# Designing a minibinder for a Prochlorococcus thioesterase

The target is a predicted thioesterase from Prochlorococcus, and the sequence used may represent one domain of the protein.

Target sequence: MVFKGEQLKPWVLKKIVLPQHTDHAGVMWHGSYFNWLEEGRINALSKVGLSYAELSKQGLEIPVFHLQIKYISPLYHGDEVLMESRVLTKKGIRWPWKTIFLKDQNQLSAEANIELVLVKRDQKGIRLLRNYPQKIEVAFSNLQKGSS

Starting 65-residue minibinder: EKDKYYRAFLEPVPESDFKVKRDPDGTITLSFDAEEALKNLKKGRKVFLIFKGGRLYLMILEEER

A model of the two together, with the target as the first chain:
Amino acid sequence: MVFKGEQLKPWVLKKIVLPQHTDHAGVMWHGSYFNWLEEGRINALSKVGLSYAELSKQGLEIPVFHLQIKYISPLYHGDEVLMESRVLTKKGIRWPWKTIFLKDQNQLSAEANIELVLVKRDQKGIRLLRNYPQKIEVAFSNLQKGSS
Amino acid sequence: EKDKYYRAFLEPVPESDFKVKRDPDGTITLSFDAEEALKNLKKGRKVFLIFKGGRLYLMILEEER
Repeated sequence: MVFKGEQLKPWVLKKIVLPQHTDHAGVMWHGSYFNWLEEGRINALSKVGLSYAELSKQGLEIPVFHLQIKYISPLYHGDEVLMESRVLTKKGIRWPWKTIFLKDQNQLSAEANIELVLVKRDQKGIRLLRNYPQKIEVAFSNLQKGSS
Repeated sequence: EKDKYYRAFLEPVPESDFKVKRDPDGTITLSFDAEEALKNLKKGRKVFLIFKGGRLYLMILEEER
């Protein structure tokens, strides 16, 4: 039986640290974390019907208002990493995302908190949206419910 | 208030726009906040981070008036 409500299933991305993700000592550098975080968002969004390609065609972009990453213990070349992402309750125009990085399936290595906003570009310029289109609101609500 | 139109510019993220904090237990925290970044820019702008092609940029919005 699956719990309802309180313990939501996260959006999951599995990664392996490769040499290109690391410095001379084989330690994963911060830029790789940013790339993996974006990949996780793209993956989760596509599963709720919002591919980045389609968003871009509509002039929609999802910039970052707030970013915080805590590096608790290093990741090394060859480490298997499970990224678990959850979308939290909207705060005004900002959508909070929390991602944890688990080494070997259970060891917390890093934690990221990100707040996203929505902008729309057209011929006249760009607007910071105060109200999301209905399709976007539904998709983000589905993200918030977790992966089923 | 209604949505306003802005012009958008992308610039590389300067290291000074990130805050780095090191705790005694060895945890390192890196952070960016749009409202804090605004204190270093001209009035009438908004600043965000945006990922383009796997790289981070500052997205700077200037009000169209």

The site centers on the target strand from V64 to Y71, which offers backbone hydrogen bonds. Around it lie a helix bearing F34, N35 and E38, a loop bearing E61 and P63, and a hairpin region from V117 to L128.

All structures and outcomes here are computed predictions rather than measurements, and real binding may differ. Every mutation is in the binder, and each mutant is built from and compared with the current lead, initially the starting design.

## F48K + F51H

In the binder's fourth strand, F48 rests against target P63, V64, F65, V117 and L128, while F51 meets target F34, E38 and R41. The calculation strongly disfavors this mutant and finds no reliable pose. Placing a charge in a hydrophobic patch is a plausible cause, although F51H may contribute.

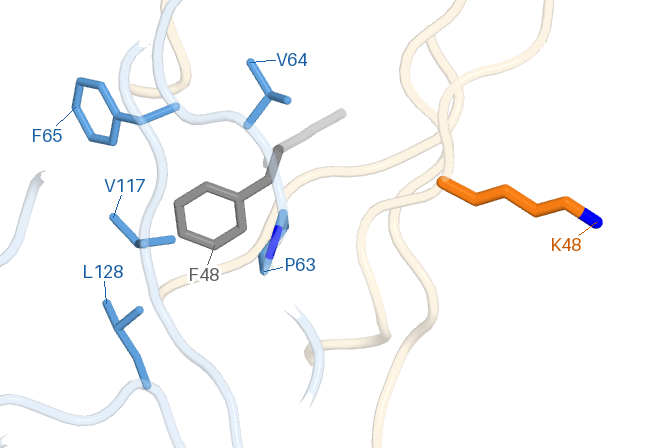
F48K laid onto the current lead's pose, with the old side chain gray, the new one orange, and target P63, V64, F65, V117 and L128 blue. Throughout, dashed lines are the polar contacts of just the one model drawn; the description keeps to bonds found in a majority of the models.

## D33H + E35L + L61F + E64D

Binder D33 hydrogen-bonds to target H66, and binder E35, L61 and E64 touch target F65, I126 and, faintly, K124, respectively. The mutant ranks worse. Binder F61 additionally reaches target V119, but H33 and F32 of the binder now lack hydrogen bonds to target H66. Extra packing may not repay that loss.

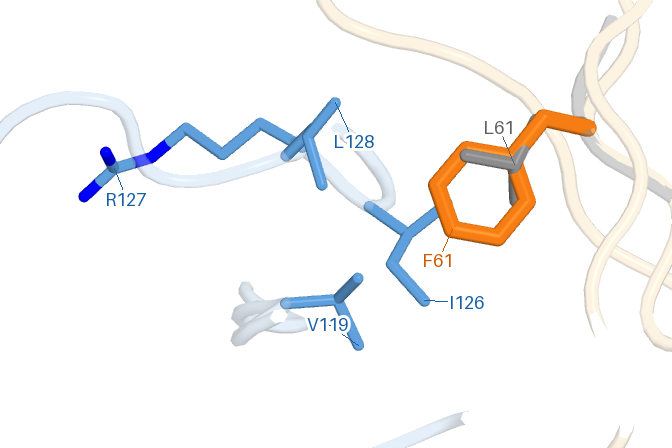
L61F beside target V119, I126, R127 and L128.

## F51M + M59Y

Binder F51 lies against the target helix, and M59, in the fifth strand, touches target P63 and I126. The ranking is essentially unchanged, so neither mutation is kept. M51 trades target R41 for N35, while Y59 leaves target I126 for V119 and a hydrogen bond to E61. Gains and losses may cancel.

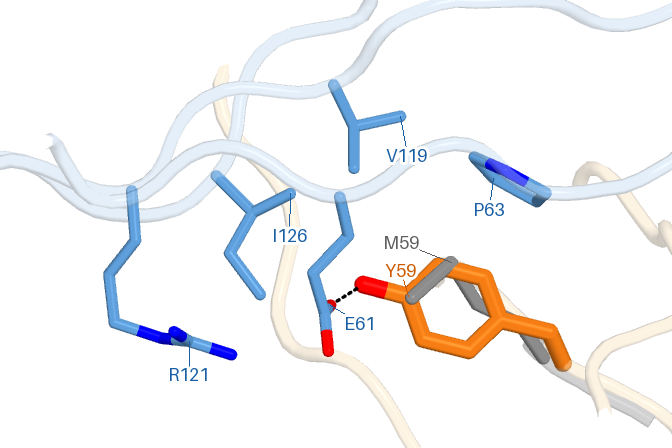
M59Y among target E61, P63, V119, R121 and I126.

## K4P + L61H

Binder loop residue K4 grazes target I126 to L128, and binder L61 leans on target I126. This pair ranks far worse. H61 still meets I126, but binder K46 and F48 lose contact with target L128 and V64, respectively. Proline may constrain the adjoining strand, or polar histidine may suit isoleucine poorly.

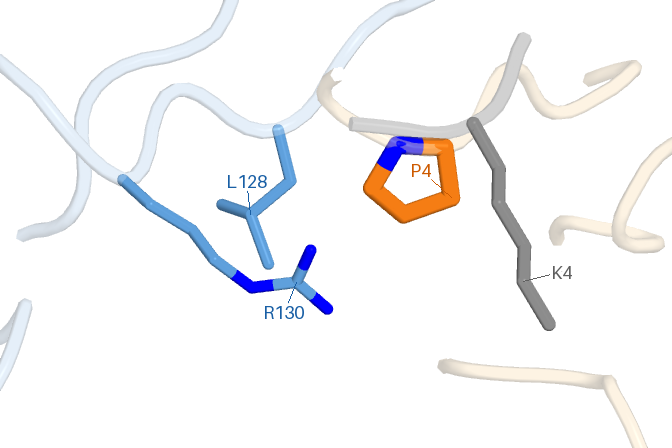
K4P near target L128 and R130.

## K4R + Y6F + L30K + F32N

Binder K4 skims the target hairpin, where Y6 pairs with the target I126 backbone. In the binder's third strand, L30 and F32 cover target F34 and F65. The combination is heavily disfavored. Strand pairing survives, but K30 turns to target Y71 and N32 leaves F65, suggesting that backbone bonds need hydrophobic support.

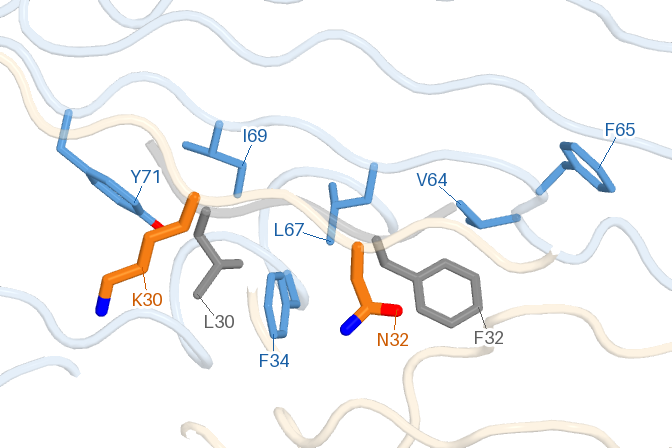
L30K + F32N with target F34, V64, F65, L67, I69 and Y71.

## D3N + K4E + R7N + F32Y

Binder D3 forms a salt bridge with target R127, binder K4 and R7 brush the hairpin, and F32 contacts target F65. The mutant ranks much worse. Neutral N3 loses the bridge, and Y32 retains only its backbone pairing with target L67. Either the lost charge or the added hydroxyl could be costly.

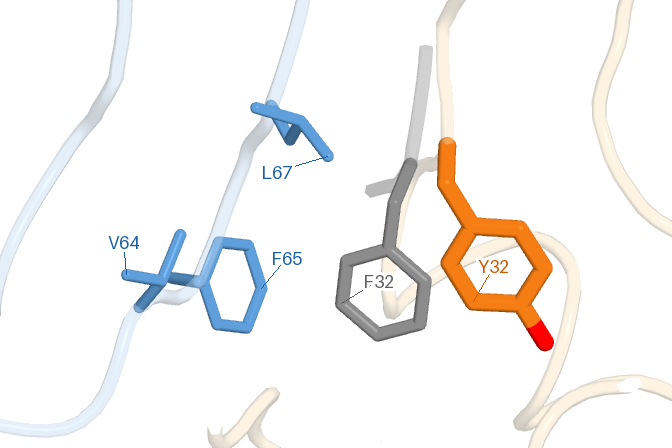
F32Y beside target V64, F65 and L67.

## K2I + D33E

Binder K2 has no lasting target contact, whereas D33 hydrogen-bonds to target H66. The calculation disfavors the pair. E33 hardly engages H66, and binder A34 loses its backbone bond to target F65. Since glutamate preserves the charge, side-chain length may matter here.

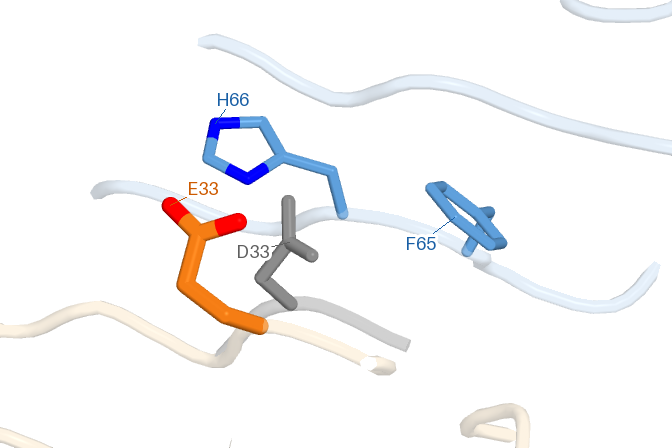
D33E next to target F65 and H66.

## F18M + L30F + F48Y + L56D

Binder F18, L30 and L56 surround target F34, while F48 occupies the patch around target P63. The result ranks worse. Y48 preserves the old contacts and F30 adds target H30 and Y71, but binder I50 loses target E61 and P63. Charged D56 against an aromatic ring may also carry a penalty.

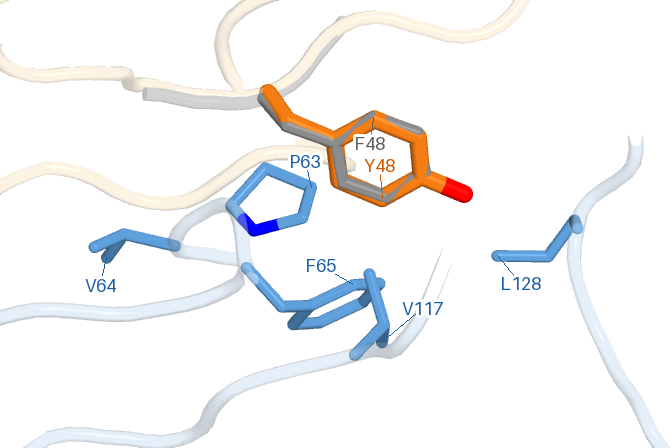
F48Y against target P63, V64, F65, V117 and L128.

## Y5L + A8G + F18M + A34L

Binder Y5 lies along the hairpin and hydrogen-bonds to target D122. Binder A8, F18 and A34 touch target I126, F34 and F65, respectively. This mutant is strongly disfavored, with no dependable pose. Loss of the tyrosine ring or crowding at binder position 34 might be responsible.

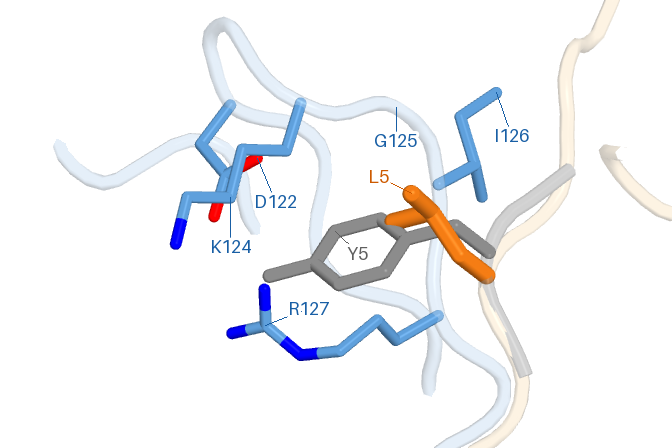
Y5L with target D122, K124, G125, I126 and R127.

## K4H + Y5I + L30V + L49V

Binder K4 and Y5 face the hairpin, while L30 and L49 touch target F34 and L67, respectively. The mutant ranks far worse. I5 cannot keep the hydrogen bond to target D122, and both valines retain backbone pairing but lose the leucines' packing partners, perhaps through shorter reach.

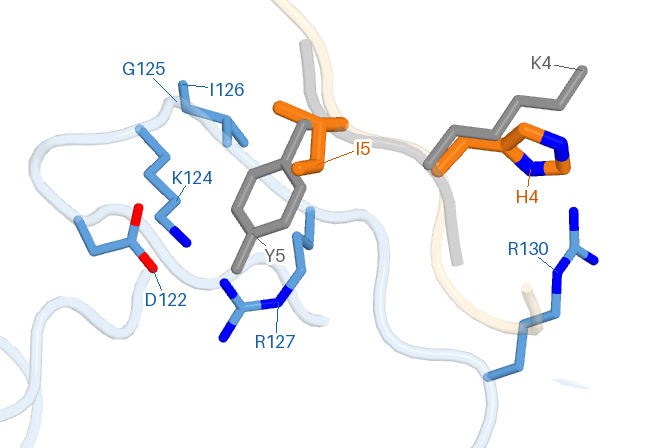
K4H + Y5I near target D122, K124, G125, I126, R127 and R130.

## Y5S + T29Q + S31A + I50Y

Binder Y5 covers the hairpin turn, T29 and S31 share target Q68, and binder I50 meets target E61 and P63. The calculation sharply disfavors this set. No trustworthy pose emerges, so the cause is uncertain, though serine would supply little of tyrosine's packing surface.

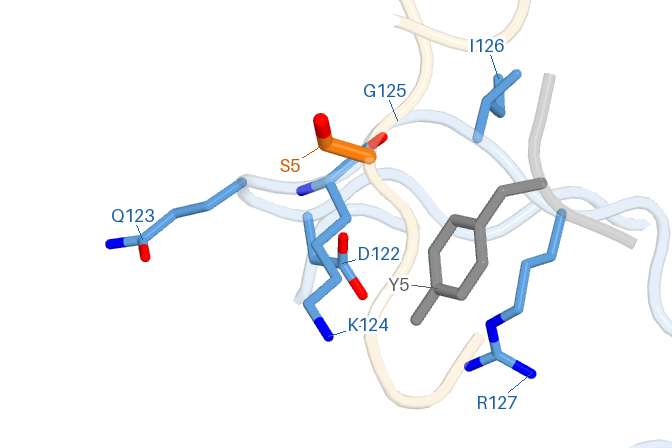
Y5S laid onto the current lead's pose, beside target D122 through R127.

## F48G + L49Y + L56F + L61F

Binder F48 fills the hydrophobic patch, and L49, L56 and L61 contact target L67, F34 and I126, respectively. The mutant ranks much worse and cannot be placed with confidence. Glycine may leave a cavity and loosen the strand, while the new rings may crowd their neighbors.

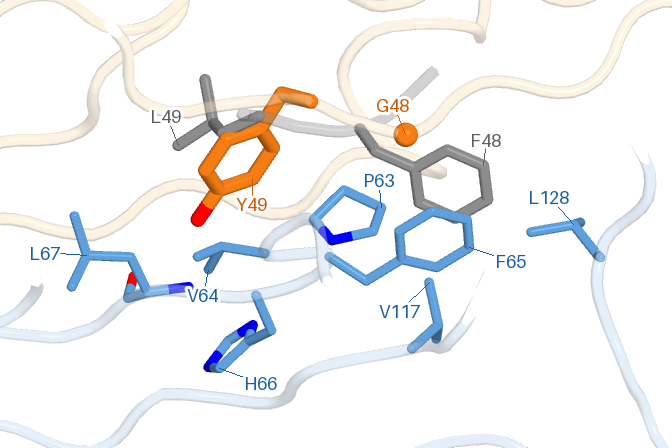
F48G + L49Y with target P63 through L67, V117 and L128.

## I28V + S31I + F51M + M59Y

In the binder's third strand, I28 and S31 touch target Y71 and Q68. Binder F51 meets the target helix, and M59 meets target P63 and I126. The calculation favors this mutant, which becomes the current lead with all four mutations.

V28 keeps its backbone bond to target Y71, and I31 lies against target Q68. M51 again reaches target N35, and Y59 hydrogen-bonds to target E61. Because F51M + M59Y was neutral alone, the third-strand mutations appear to matter, independently or in concert with that pair. The contacts do not show why, although isoleucine suits a strand better than serine does.

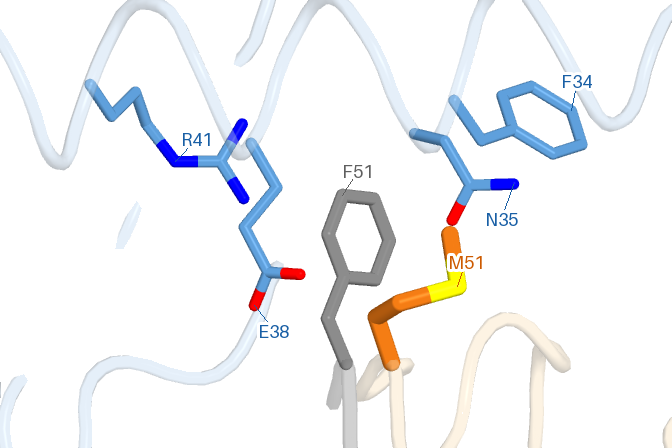
F51M against target F34, N35, E38 and R41.

## Y6R + L30M + D33G + F48L

Binder Y6, L30 and D33 hydrogen-bond to target I126, I69 and H66, respectively, and F48 sits in the hydrophobic patch. The combination ranks far worse and yields no credible pose. Leucine may cover the patch less fully than a ring, and glycine would forfeit any side-chain bond to H66.

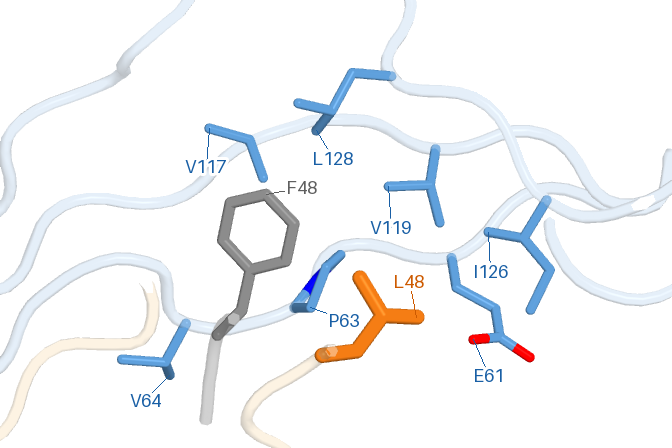
F48L among target E61, P63, V64, V117, V119, I126 and L128.

## D3E + R45D

In the current lead, D3 forms salt bridges with target R127 and R130, while binder R45 has no stable target partner. The pair ranks better, and both mutations are carried forward. E3 bridges only to R127, while binder Y6 and I50 gain packing against target I126 and P63. A more negative binder may suit the basic hairpin region, but the contacts do not single out either mutation.

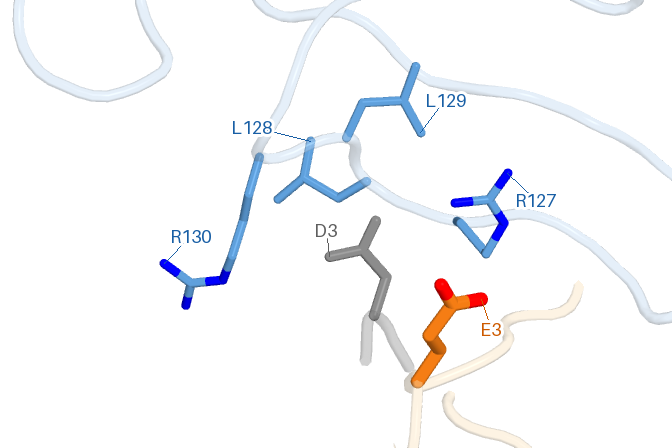
D3E beside target R127, L128, L129 and R130.

## T27I + I31T + E36T + I50K

Binder T27 touches target K70 and I72, binder I31 touches target Q68, and binder I50 meets target E61 and P63. Binder E36 has no persistent partner. The mutant ranks about level, and the current lead stays. K50 gains a salt bridge to target E61 as binder K52 loses its own, probably an exchange with little net benefit.

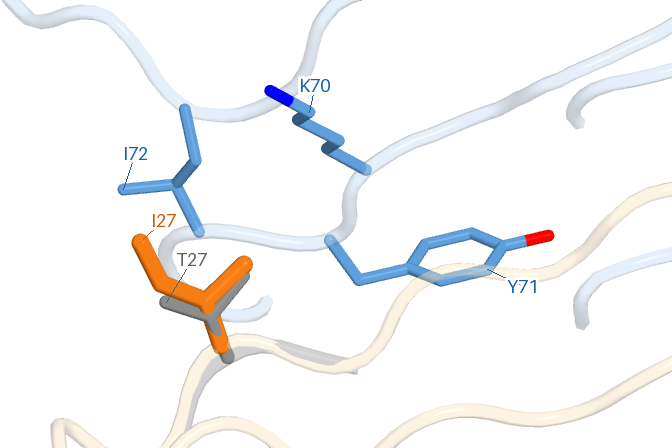
T27I alongside target K70, Y71 and I72.

## Y5I + F18L + E35Y + G54L

Binder Y5 rests on target K124, G125 and R127. Binder F18, E35 and G54 meet target F34, F65 and, marginally, N35. This set is strongly disfavored, leaving no reliable pose. Y5 already lacks its bond to target D122 in the current lead, so any cost of replacing it may reflect the ring's packing.

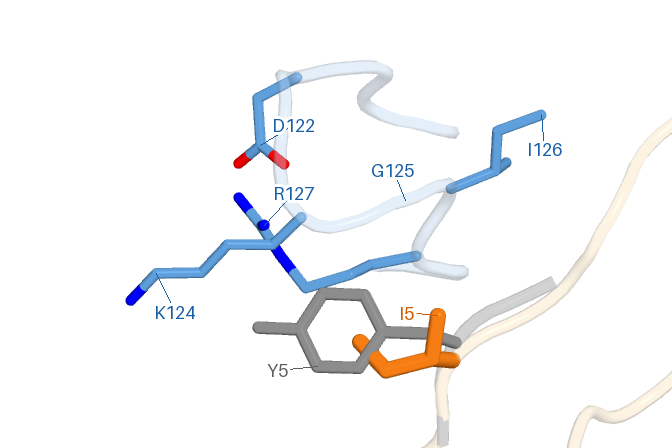
Y5I near target D122, K124, G125, I126 and R127.

## A34Y + L56M

A34, in the binder's helix, both touches target F65 and bonds to its backbone, while binder L56 contacts target F34. The pair ranks far worse, and its placement is uncertain. With the backbones so close, there may be little room for tyrosine, as with the earlier leucine.

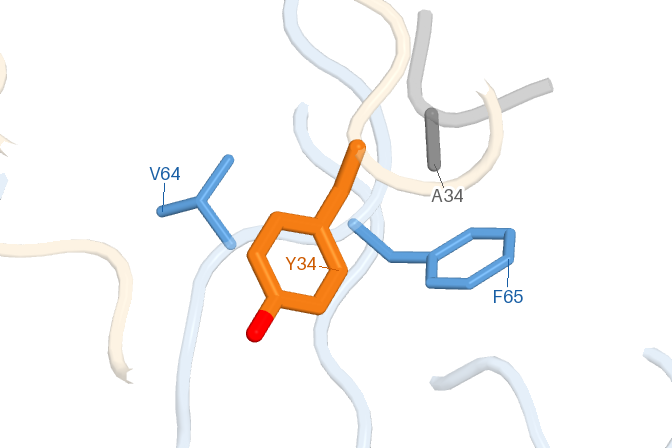
A34Y beside target V64 and F65.

## E3D + Y59M

These mutations restore starting residues where binder E3 pairs with target R127 and Y59 engages target E61, P63 and V119. The calculation disfavors the reversal. D3 keeps the salt bridge, while M59 regains target I126 but gives up V119 and the E61 hydrogen bond. That loss may explain the result, though E3D could contribute.

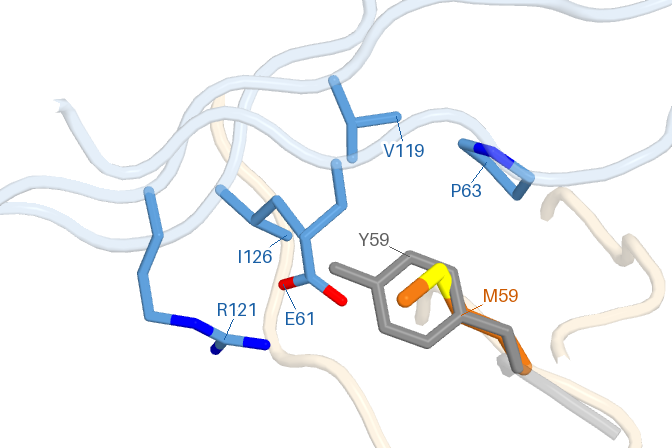
Y59M among target E61, P63, V119, R121 and I126.

## D3E + I28V + S31I + R45D + F51M + M59Y

The best design overall carries these six mutations. It ranks far better than the starting design, and its interface is predicted with confidence.

Final sequence: EKEKYYRAFLEPVPESDFKVKRDPDGTVTLIFDAEEALKNLKKGDKVFLIMKGGRLYLYILEEER

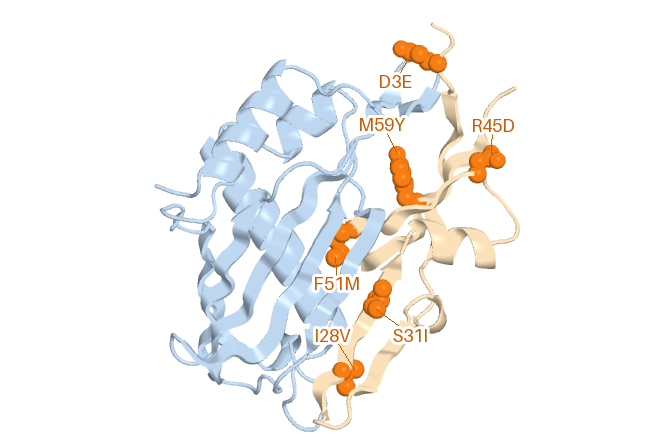
The final complex, with the target pale blue, the binder pale orange and side chains that differ from the start as orange spheres.

## What the target wants from a binder

The predictions favor backbone pairing along target V64 to Y71, supplied by binder positions 28, 30, 32, 34 and 49, with position 6 pairing to target I126. Side-chain preferences are less certain, since no mutation is tested alone.

Favored designs keep binder F48 in the hydrophobic patch, Y5 along the hairpin, L30 and F32 on the pairing strand, and a small A34 beside target F65. Nonpolar binder F18 and L56 help enclose target F34. Their polar contacts include an acid at position 3 for target R127, the short D33 for target H66, and Y59 and a lysine for target E61.

Binder positions 27, 28, 31 and 51 appear more tolerant. The predictions argue against charges facing the hydrophobic surfaces, loss of the rings at binder positions 5 and 48, polar replacements at 32, and added bulk at 34.